Target, an exodeoxyribonuclease from Methanobacteriaceae (possibly one domain of it): MSIKLTSWNVNGIRAINKKEVFHNWFNNNDSDIINLQEIRAQIADIPKEVYDVDGFNSYFRDAVKKGYSGLATYSKIQPINVVEKIGNPAIDDEGRFLRVDFEDFTLINTYFPNSGSKASRLDYKLEFCNTLADYVCNLRDDGFNIIICGDVNIAHKEIDIRYPDRNHETSGFLPEERQWLSDFLDLGFVDTFRIFNQEPDNYTWWSYRYNARAKGIGWRLDYFFVNKEFKNKVLSAEIESEVMGSDHCPITLELDL

Starting design, an 82-residue minibinder: SVDDLSPEEEAELMQERLAEVFAEAGDPKFAEAMEEFTEETLDAMFSGEISDWVLEYFTSHGVEVDSDSYDIFIEFVEEFYA

Computed backbone of the complex, before any changes:
């Protein structure tokens, strides 16, 4: 049985809801599960047509700070469980973690912190990263099949960013961030896109400045990870770089269950 | 096109346009915050998460950031670079 998932940092769910391209994309989308990040809304402030979509169950995780961060997961498949907190109070109040359990796998929708200008939030980001790694390792050790998706705010390797030599001190390409991601994969997780594609010039995010998207000056910041034991169920992992509406584009994962 | 501007010209134009967008808010602290907007401010805004920058910058100037402020700012940025 084939299951398709999408992940997309929409850069404001109320803002993107005003755009025709979003409605066209959502209505023509054949994914069974759609994961959105950076929704920047409390559920009470989301238009009804966005949170109550025919044919989908929807789950939201907002931050304590109103209009900041936040996640949404839409599913045609009925989940068996939803968990909104990872269990670390230091990082649980920004709406960056939403776990949705299905019969065959556990899905974790994430929006990793940005390490900030001059690495001002790097310690917070690394605490989030380390907490998530420990959490998913425990789930894997308990026998769960795990999918982690979302905006990681890290370009892993030089191949994942257009100008690596210029960005060693830029948030998202700091040595500490890149090392964390390498260490995470070494714990037994797989960057699913790199199962199928080892070529440069594959990006999921572009700055608004300098006409970067039109010039191909991008970063790969959005990922689907699976634990190694689940890797053989992955049929495809792709980037929908042509989809407009946000400074990120969607990514997809297909599974053969 | 803003793509042809020097970084200094880009910052000056953004400062002017942001001041116009937020002038209707009626809070004189917005105007004061915009007076401190420079090329360095512009670079900082794009070197991390824009929402985090909005929160930090305006809070440091005594301006309260509400739920709608982020969307207004992001919509402005999208139009500025369109």
């Amino acid at each position: 049985m084939s299951i398709k998932l999408t992940s997309w940092n929409v850069n404001g769910i109320r803002a993107i809801n005003k755009k025709e391209v979003f409605h066209n994309w959502f209505n023509n989308n054949d994914s069974d599960i759609i994961n959105l990040q950076e929704i920047r809304a409390q559920i009470a402030d989301i238009p009804k047509e966005v949170y109550d979509v025919d044919g989908f169950n929807s789950y939201f995780r907002d931050a304590v700070k109103k209009g900041y961060s936040g996640l949404a997961t839409y599913s045609k498949i009925q989940p068996i469980n939803v968990v909104e907190k990872i269990g670390n109070p230091a990082i649980d109040d920004e709406g960056r973690f939403l776990r949705v359990d299905f019969e065959d796998f556990t899905l974790i929708n994430t929006y990793f912190p940005n390490s900030g200008s001059k690495a001002s939030r790097l310690d917070y980001k690394l605490e989030f990263c380390n907490t998530l790694a420990d959490y998913v390792c425990n789930l894997r050790d308990d026998g769960f099949n795990i999918i982690i998706c979302g905006d990681v705010n890290i370009a892993h390797k030089e191949i994942d960013i257009r100008y690596p030599d210029r960005n060693h001190e830029t948030s998202g390409f700091l040595p500490e961030e890149r090392q964390w991601l390498s260490d995470f994969l070494d714990l037994g997780f797989v960057d699913t896109f790199r199962i199928f594609n080892q070529e440069p010039d594959n990006y999921t995010w572009w700055s608004y400045r300098y006409n970067a998207r039109a010039k191909g000056i991008g970063w790969r910041l959005d990922y689907f990870f699976v634990n190694k034991e689940f890797k053989n169920k992955v049929l495809s992992a792709e980037i929908e770089s042509e989809v407009m509406g946000s400074d990120h584009c969607p990514i997809t994962l297909e599974l053969d269950l | 096109s803003v793509d042809d501007l020097s970084p200094e010209e880009e910052a000056e134009l953004m400062q002017e346009r942001l001041a116009e967008v937020f002038a209707e808010a009626g809070d004189p602290k917005f105007a004061e915050a915009m007076e401190e907007f420079t090329e360095e401010t512009l670079d900082a805004m794009f070197s991390g998460e824009i929402s985090d920058w909005v929160l930090e910058y305006f809070t440091s100037h005594g301006v309260e950031v509400d739920s709608d402020s982020y969307d207004i700012f992001i919509e402005f940025v999208e139009e500025f670079y369109a």

The site is mostly loops and is rich in basic and aromatic residues. The target's Arg14, Lys18, Lys19 and Arg40 face the binder's helix 5, its Glu38 and Tyr68 meet helix 4, and its Tyr208 and Arg209 lie against helices 1, 3 and 5.

Every structure and binding effect described here is computed, not measured. Each design mutates the template, meaning the best design so far, and is compared with it.

## Design 1: positions 3 and 71

Mutating aspartate 3 to glutamate and aspartate 71 to tryptophan is predicted to destabilize the complex greatly. Glu3 gains a hydrogen bond to the target's Asn211. Trp71 rests against the target's Arg14, Ala15 and Lys18, but gives up the aspartate's salt bridges to Arg14 and Arg40, probably the larger effect.

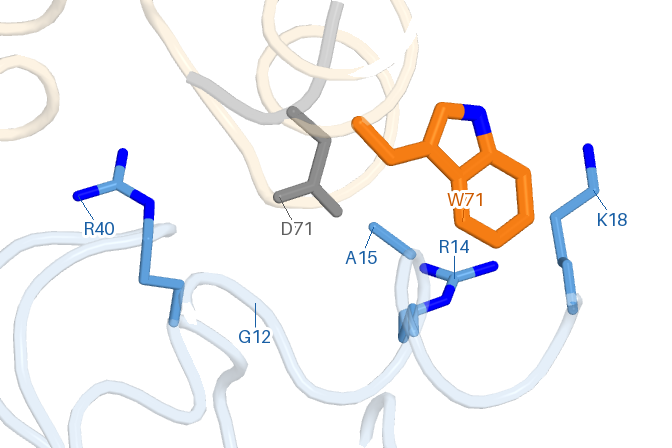
Aspartate 71 to tryptophan near the target's Arg14 and Arg40, with the old side chain gray, the new one orange and target residues blue. In every panel, a dashed line is a polar contact in that particular model; some don't hold up in repeat predictions, and the text doesn't count them.

## Design 2: positions 43 and 71

With aspartate 43 to glutamine and aspartate 71 to tryptophan, predicted binding is much weaker. Neutral Gln43 cannot keep the salt bridge to the target's Arg209. Trp71 again forfeits the arginine pairings, and the binder's Glu75 loses the target's Lys18. The recurrence casts suspicion on the tryptophan, though it is never tested alone.

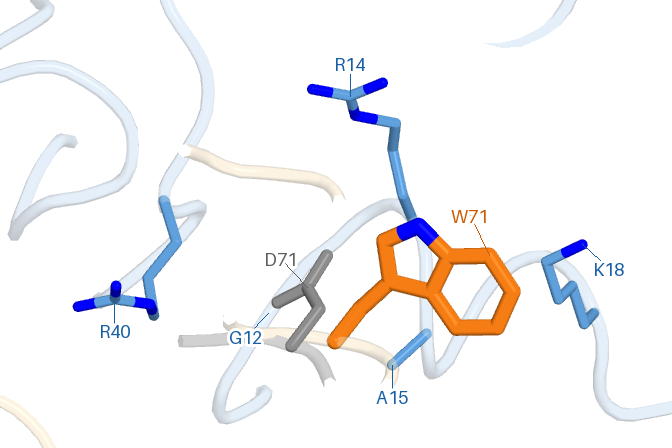
Aspartate 71 to tryptophan, with the target's Arg14, Ala15, Lys18 and Arg40.

## Design 3: positions 70 and 78

Changing tyrosine 70 to phenylalanine and glutamate 78 to tyrosine is predicted to be very harmful. In the template, Tyr70 lies against the target's Arg40, Gly67 and Tyr68, while Glu78 pairs with its Lys19 and hydrogen-bonds to Tyr208. Losing that charge may matter, but the mutant cannot be placed reliably, so its contacts offer no explanation.

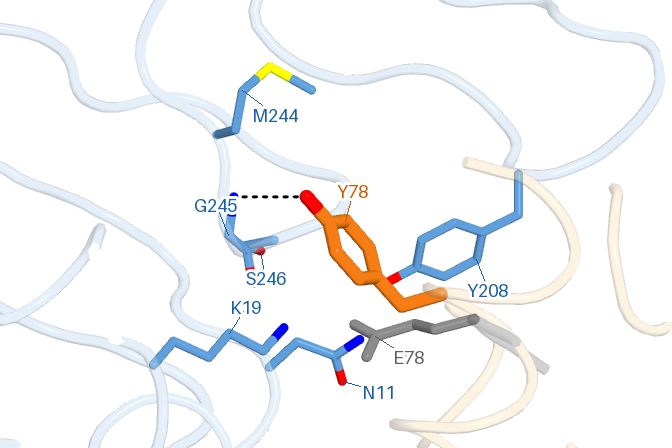
Glutamate 78 to tyrosine, near the target's Lys19 and Tyr208.

## Design 4: positions 3 and 49

The design with aspartate 3 to tyrosine and glutamate 49 to serine is expected to be a stronger binder. Asp3 only grazes the target's Tyr210 and Asn211, whereas the tyrosine ring packs against both. Ser49 gives up a hydrogen bond to the target's Tyr111 but keeps touching Asn114, and it removes a negative charge from beside Glu38. Added packing and relieved repulsion could both contribute. This becomes the template.

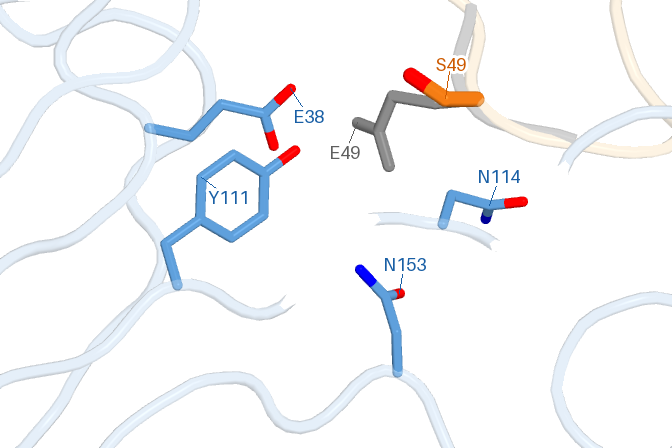
Glutamate 49 to serine, with the target's Glu38, Tyr111 and Asn114.

## Design 5: positions 46 and 52

Phenylalanine 46 to leucine, together with aspartate 52 to glutamate, is predicted to destabilize the complex severely. Leu46 still meets the target's Arg209 and makes a backbone hydrogen bond to Ser207, but loses the packing on Tyr208. The longer Glu52 trades the target's Tyr68 and Arg121 for Tyr111 and Arg96 as polar partners. The binder's Tyr3 also leaves the target's Tyr210, suggesting a wider shift in fit.

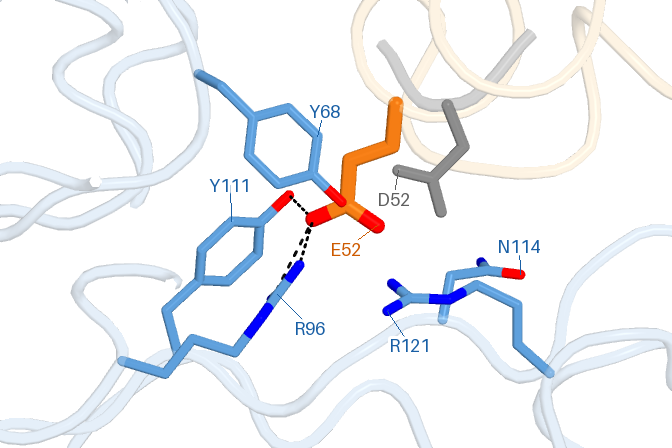
Aspartate 52 to glutamate, among the target's Tyr68, Arg96, Tyr111 and Arg121.

## Design 6: positions 52 and 55

Predicted binding is weaker with aspartate 52 to glutamate and leucine 55 to histidine. This time Glu52 keeps the aspartate's bonds to the target's Tyr68 and Arg121. Leu55 touches the target's Lys65 and Tyr68, but His55 reaches only Lys65. So small a contact change leaves the cause uncertain.

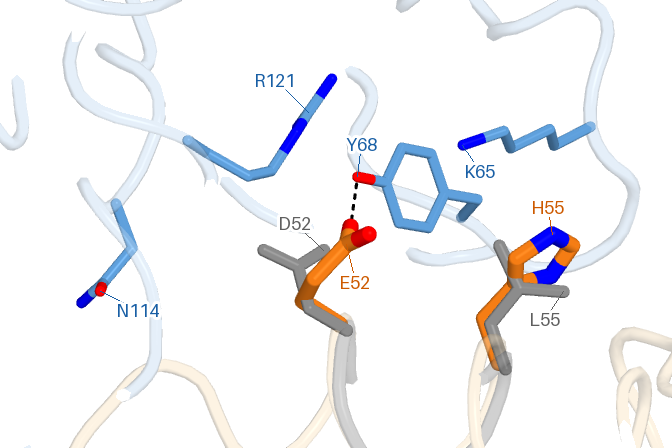
Aspartate 52 to glutamate and leucine 55 to histidine, beside the target's Lys65, Tyr68 and Arg121.

## Design 7: positions 55 and 67

Pairing leucine 55 to histidine with serine 67 to alanine is predicted to be harmless, with no clear gain. His55 now hydrogen-bonds to the backbone of the target's Lys66 and lies against Tyr68. Ala67 keeps the bond to the target's Arg14, which uses the binder's backbone and needs no hydroxyl. The binder's Ser51 loses its bonds to the target's Glu38 and Arg40, perhaps offsetting the new one. Neither mutation is kept.

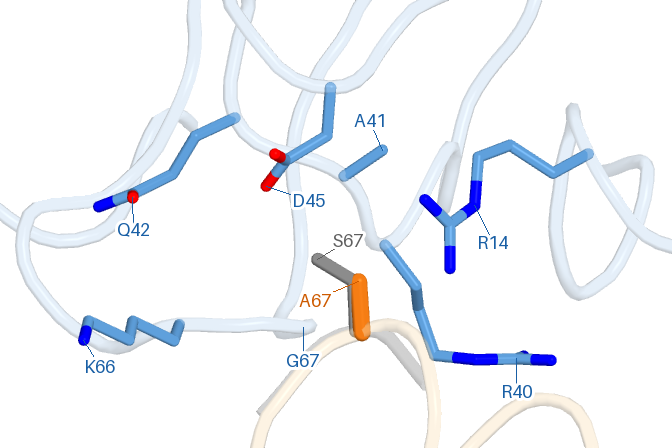
Serine 67 to alanine, near the target's Arg14, Lys66 and Gly67.

## Design 8: positions 49 and 65

Serine 49 to asparagine plus valine 65 to methionine is expected to give a weaker binder. Asn49 adds hydrogen bonds to the target's Glu38 and Tyr111, while the binder's Ser51 loses its bond to the target's Arg40. Position 65 only brushes the target's Lys66 with either side chain. The contacts do not explain the decline, though burying a larger polar group may cost more than its bonds repay.

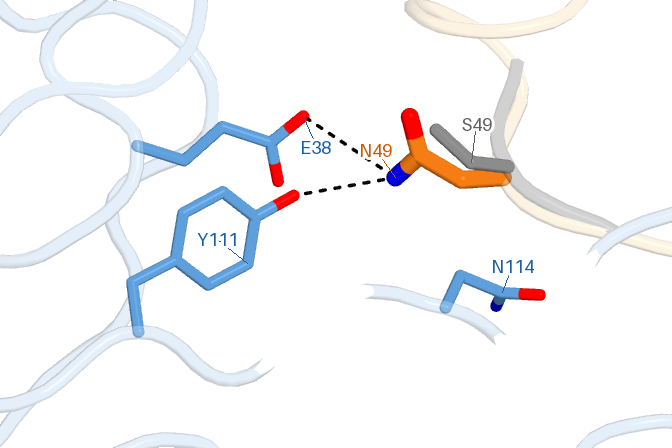
Serine 49 to asparagine, with the target's Glu38, Tyr111 and Asn114.

## Design 9: positions 10 and 81

Mutating glutamate 10 to tyrosine and tyrosine 81 to phenylalanine makes predicted binding far weaker. In the template, Glu10 forms a salt bridge with the target's Arg209, and Tyr81 rests on its Tyr208 and Arg209. No trustworthy binding geometry emerges for the mutant. The lost charge is a plausible cause, but the missing hydroxyl cannot be excluded.

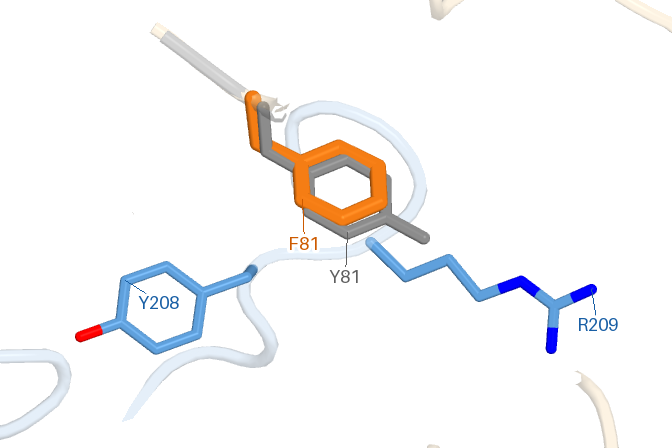
Tyrosine 81 to phenylalanine, beside the target's Tyr208 and Arg209.

## Design 10: positions 55 and 70

Leucine 55 to histidine with tyrosine 70 to valine is predicted to stabilize the complex. His55 again bonds to the backbone of the target's Lys66 and packs on Tyr68. Val70 sheds the tyrosine's packing on the target's Gly67 and Tyr68, while the binder's Asp71 regains a salt bridge to the target's Arg40 that lapsed in design 4. Since His55 brings no gain in designs 6 and 7, the smaller valine may help, alone or in combination. Both mutations enter the template.

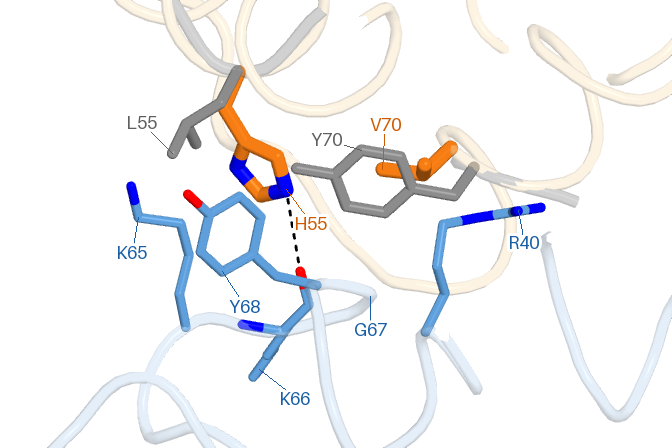
Leucine 55 to histidine and tyrosine 70 to valine, with the target's Arg40, Lys66, Gly67 and Tyr68.

## Design 11: positions 10 and 75

Together, glutamate 10 to alanine and glutamate 75 to tyrosine are predicted to be very harmful. The glutamates pair with the target's Arg209 and Lys18, respectively, and neither replacement holds a lasting contact. The binder's Leu42 also slips off the target's Arg209, and its Tyr3 off the target's Tyr210, suggesting that this side of the interface loosens.

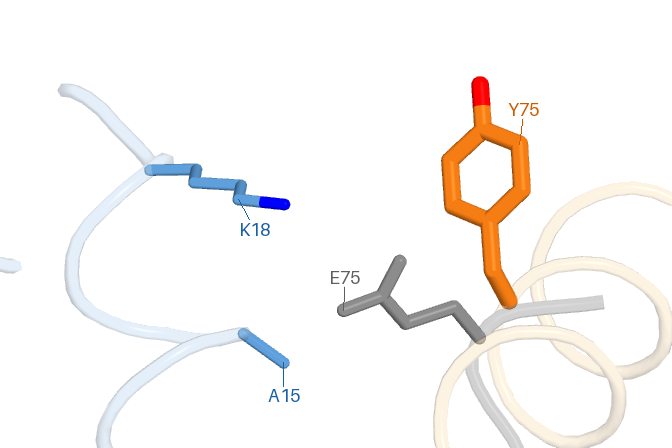
Glutamate 75 to tyrosine, near the target's Ala15 and Lys18.

## Design 12: positions 52 and 65

The combination of aspartate 52 to glutamate and valine 65 to methionine is expected to be a weaker binder. Glu52 keeps the hydrogen bond to the target's Tyr68 and adds a salt bridge to Arg121, which Asp52 lacks in this template. Met65 loses a faint contact with the target's Lys66. These contacts do not account for the result, and both mutations also appear in earlier setbacks.

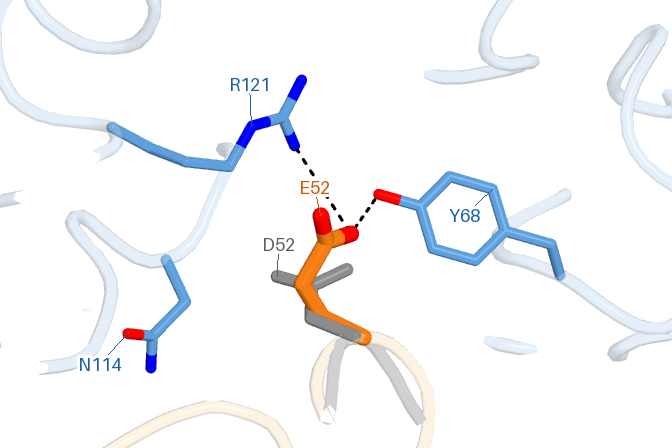
Aspartate 52 to glutamate, with the target's Tyr68, Asn114 and Arg121.

## Design 13: positions 10 and 44

Glutamate 10 to aspartate and alanine 44 to arginine are jointly predicted to destabilize the complex. Asp10 retains the charge but loses both the packing and the salt bridge with the target's Arg209, presumably because it is too short. Arg44, like the alanine, hardly reaches the target's Ser117.

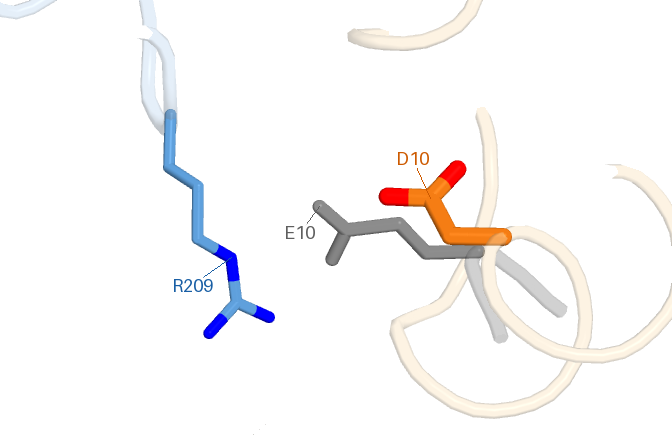
Glutamate 10 to aspartate, beside the target's Arg209.

## Design 14: positions 50 and 75

With isoleucine 50 to leucine and glutamate 75 to aspartate, predicted binding is essentially unchanged. Leu50 drops a marginal contact with the target's Tyr208. The shorter Asp75 only skims the target's Ala15 and Lys18, so the salt bridge to Lys18 seems dispensable, at least while an acid remains nearby. The template stays.

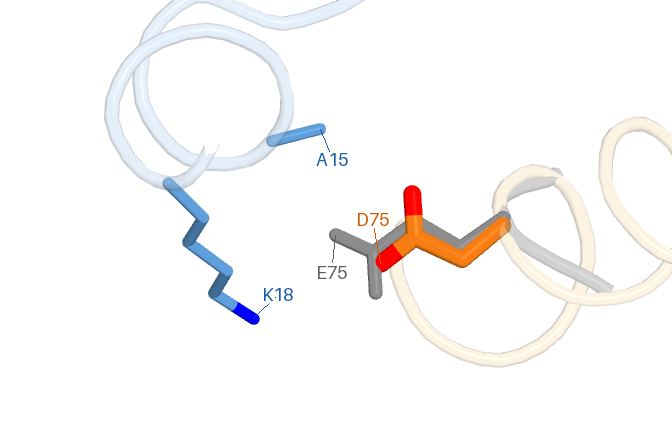
Glutamate 75 to aspartate, with the target's Ala15 and Lys18.

## Design 15: positions 10 and 49

Changing glutamate 10 to aspartate and serine 49 to glutamine is expected to give a much weaker binder. Asp10 again falls short of pairing with the target's Arg209. Gln49 leaves the target's Asn114 to hydrogen-bond with Asp151 and His248, while the binder's Tyr3 loses the target's Tyr210 and Asn211. The drop exceeds that of design 13, hinting that the long glutamine disturbs the fit.

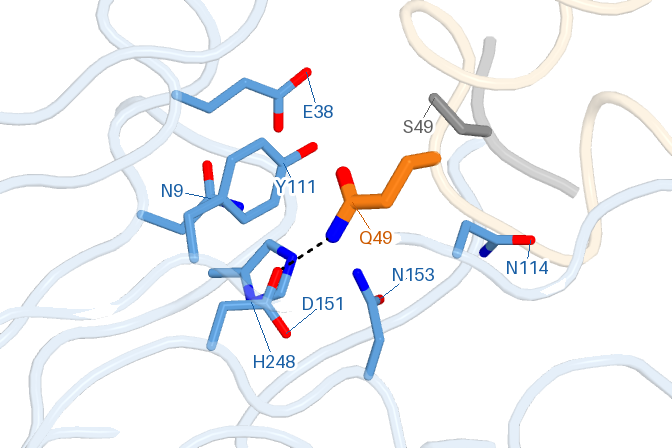
Serine 49 to glutamine, among the target's Asn114, Asp151 and His248.

## What the target wants

The best design is design 10, carrying Tyr3, Ser49, His55 and Val70: SVYDLSPEEEAELMQERLAEVFAEAGDPKFAEAMEEFTEETLDAMFSGSISDWVHEYFTSHGVEVDSDSVDIFIEFVEEFYA

Its interface is modelled with confidence, and predicted binding is much stronger than at the start.

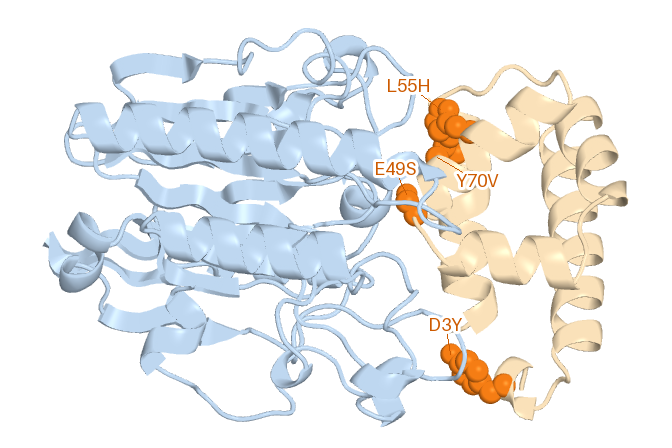
The final complex, with the target pale blue, the binder pale orange and side chains that differ from the start as orange spheres.

The predictions favor acids that reach the target's basic residues: the binder's Glu10 and Asp43 at Arg209, Asp68 at Arg14, Asp71 at Arg14 and Arg40, and Glu78 at Lys19. Length appears to matter at binder position 10, where even aspartate falls short, whereas position 75 tolerates either acid.

They also favor keeping the binder's Leu42, Phe46 and Tyr81 against the target's Arg209, with Tyr81 also on Tyr208, and an aromatic ring at position 3 against the target's Tyr210 and Asn211. Near the target's Glu38, a small neutral residue suits binder position 49. Around the target's Lys66 to Tyr68, the preferred binder residues are Asp52, His55 and a compact Val70.

The changes to avoid are aromatics in place of the binder's acids at 10, 71, 75 or 78, amide side chains at 49, glutamate at 52 and methionine at 65, even where they add hydrogen bonds or salt bridges. Because all mutations come in pairs, these preferences remain inferences, firmest where a pattern recurs.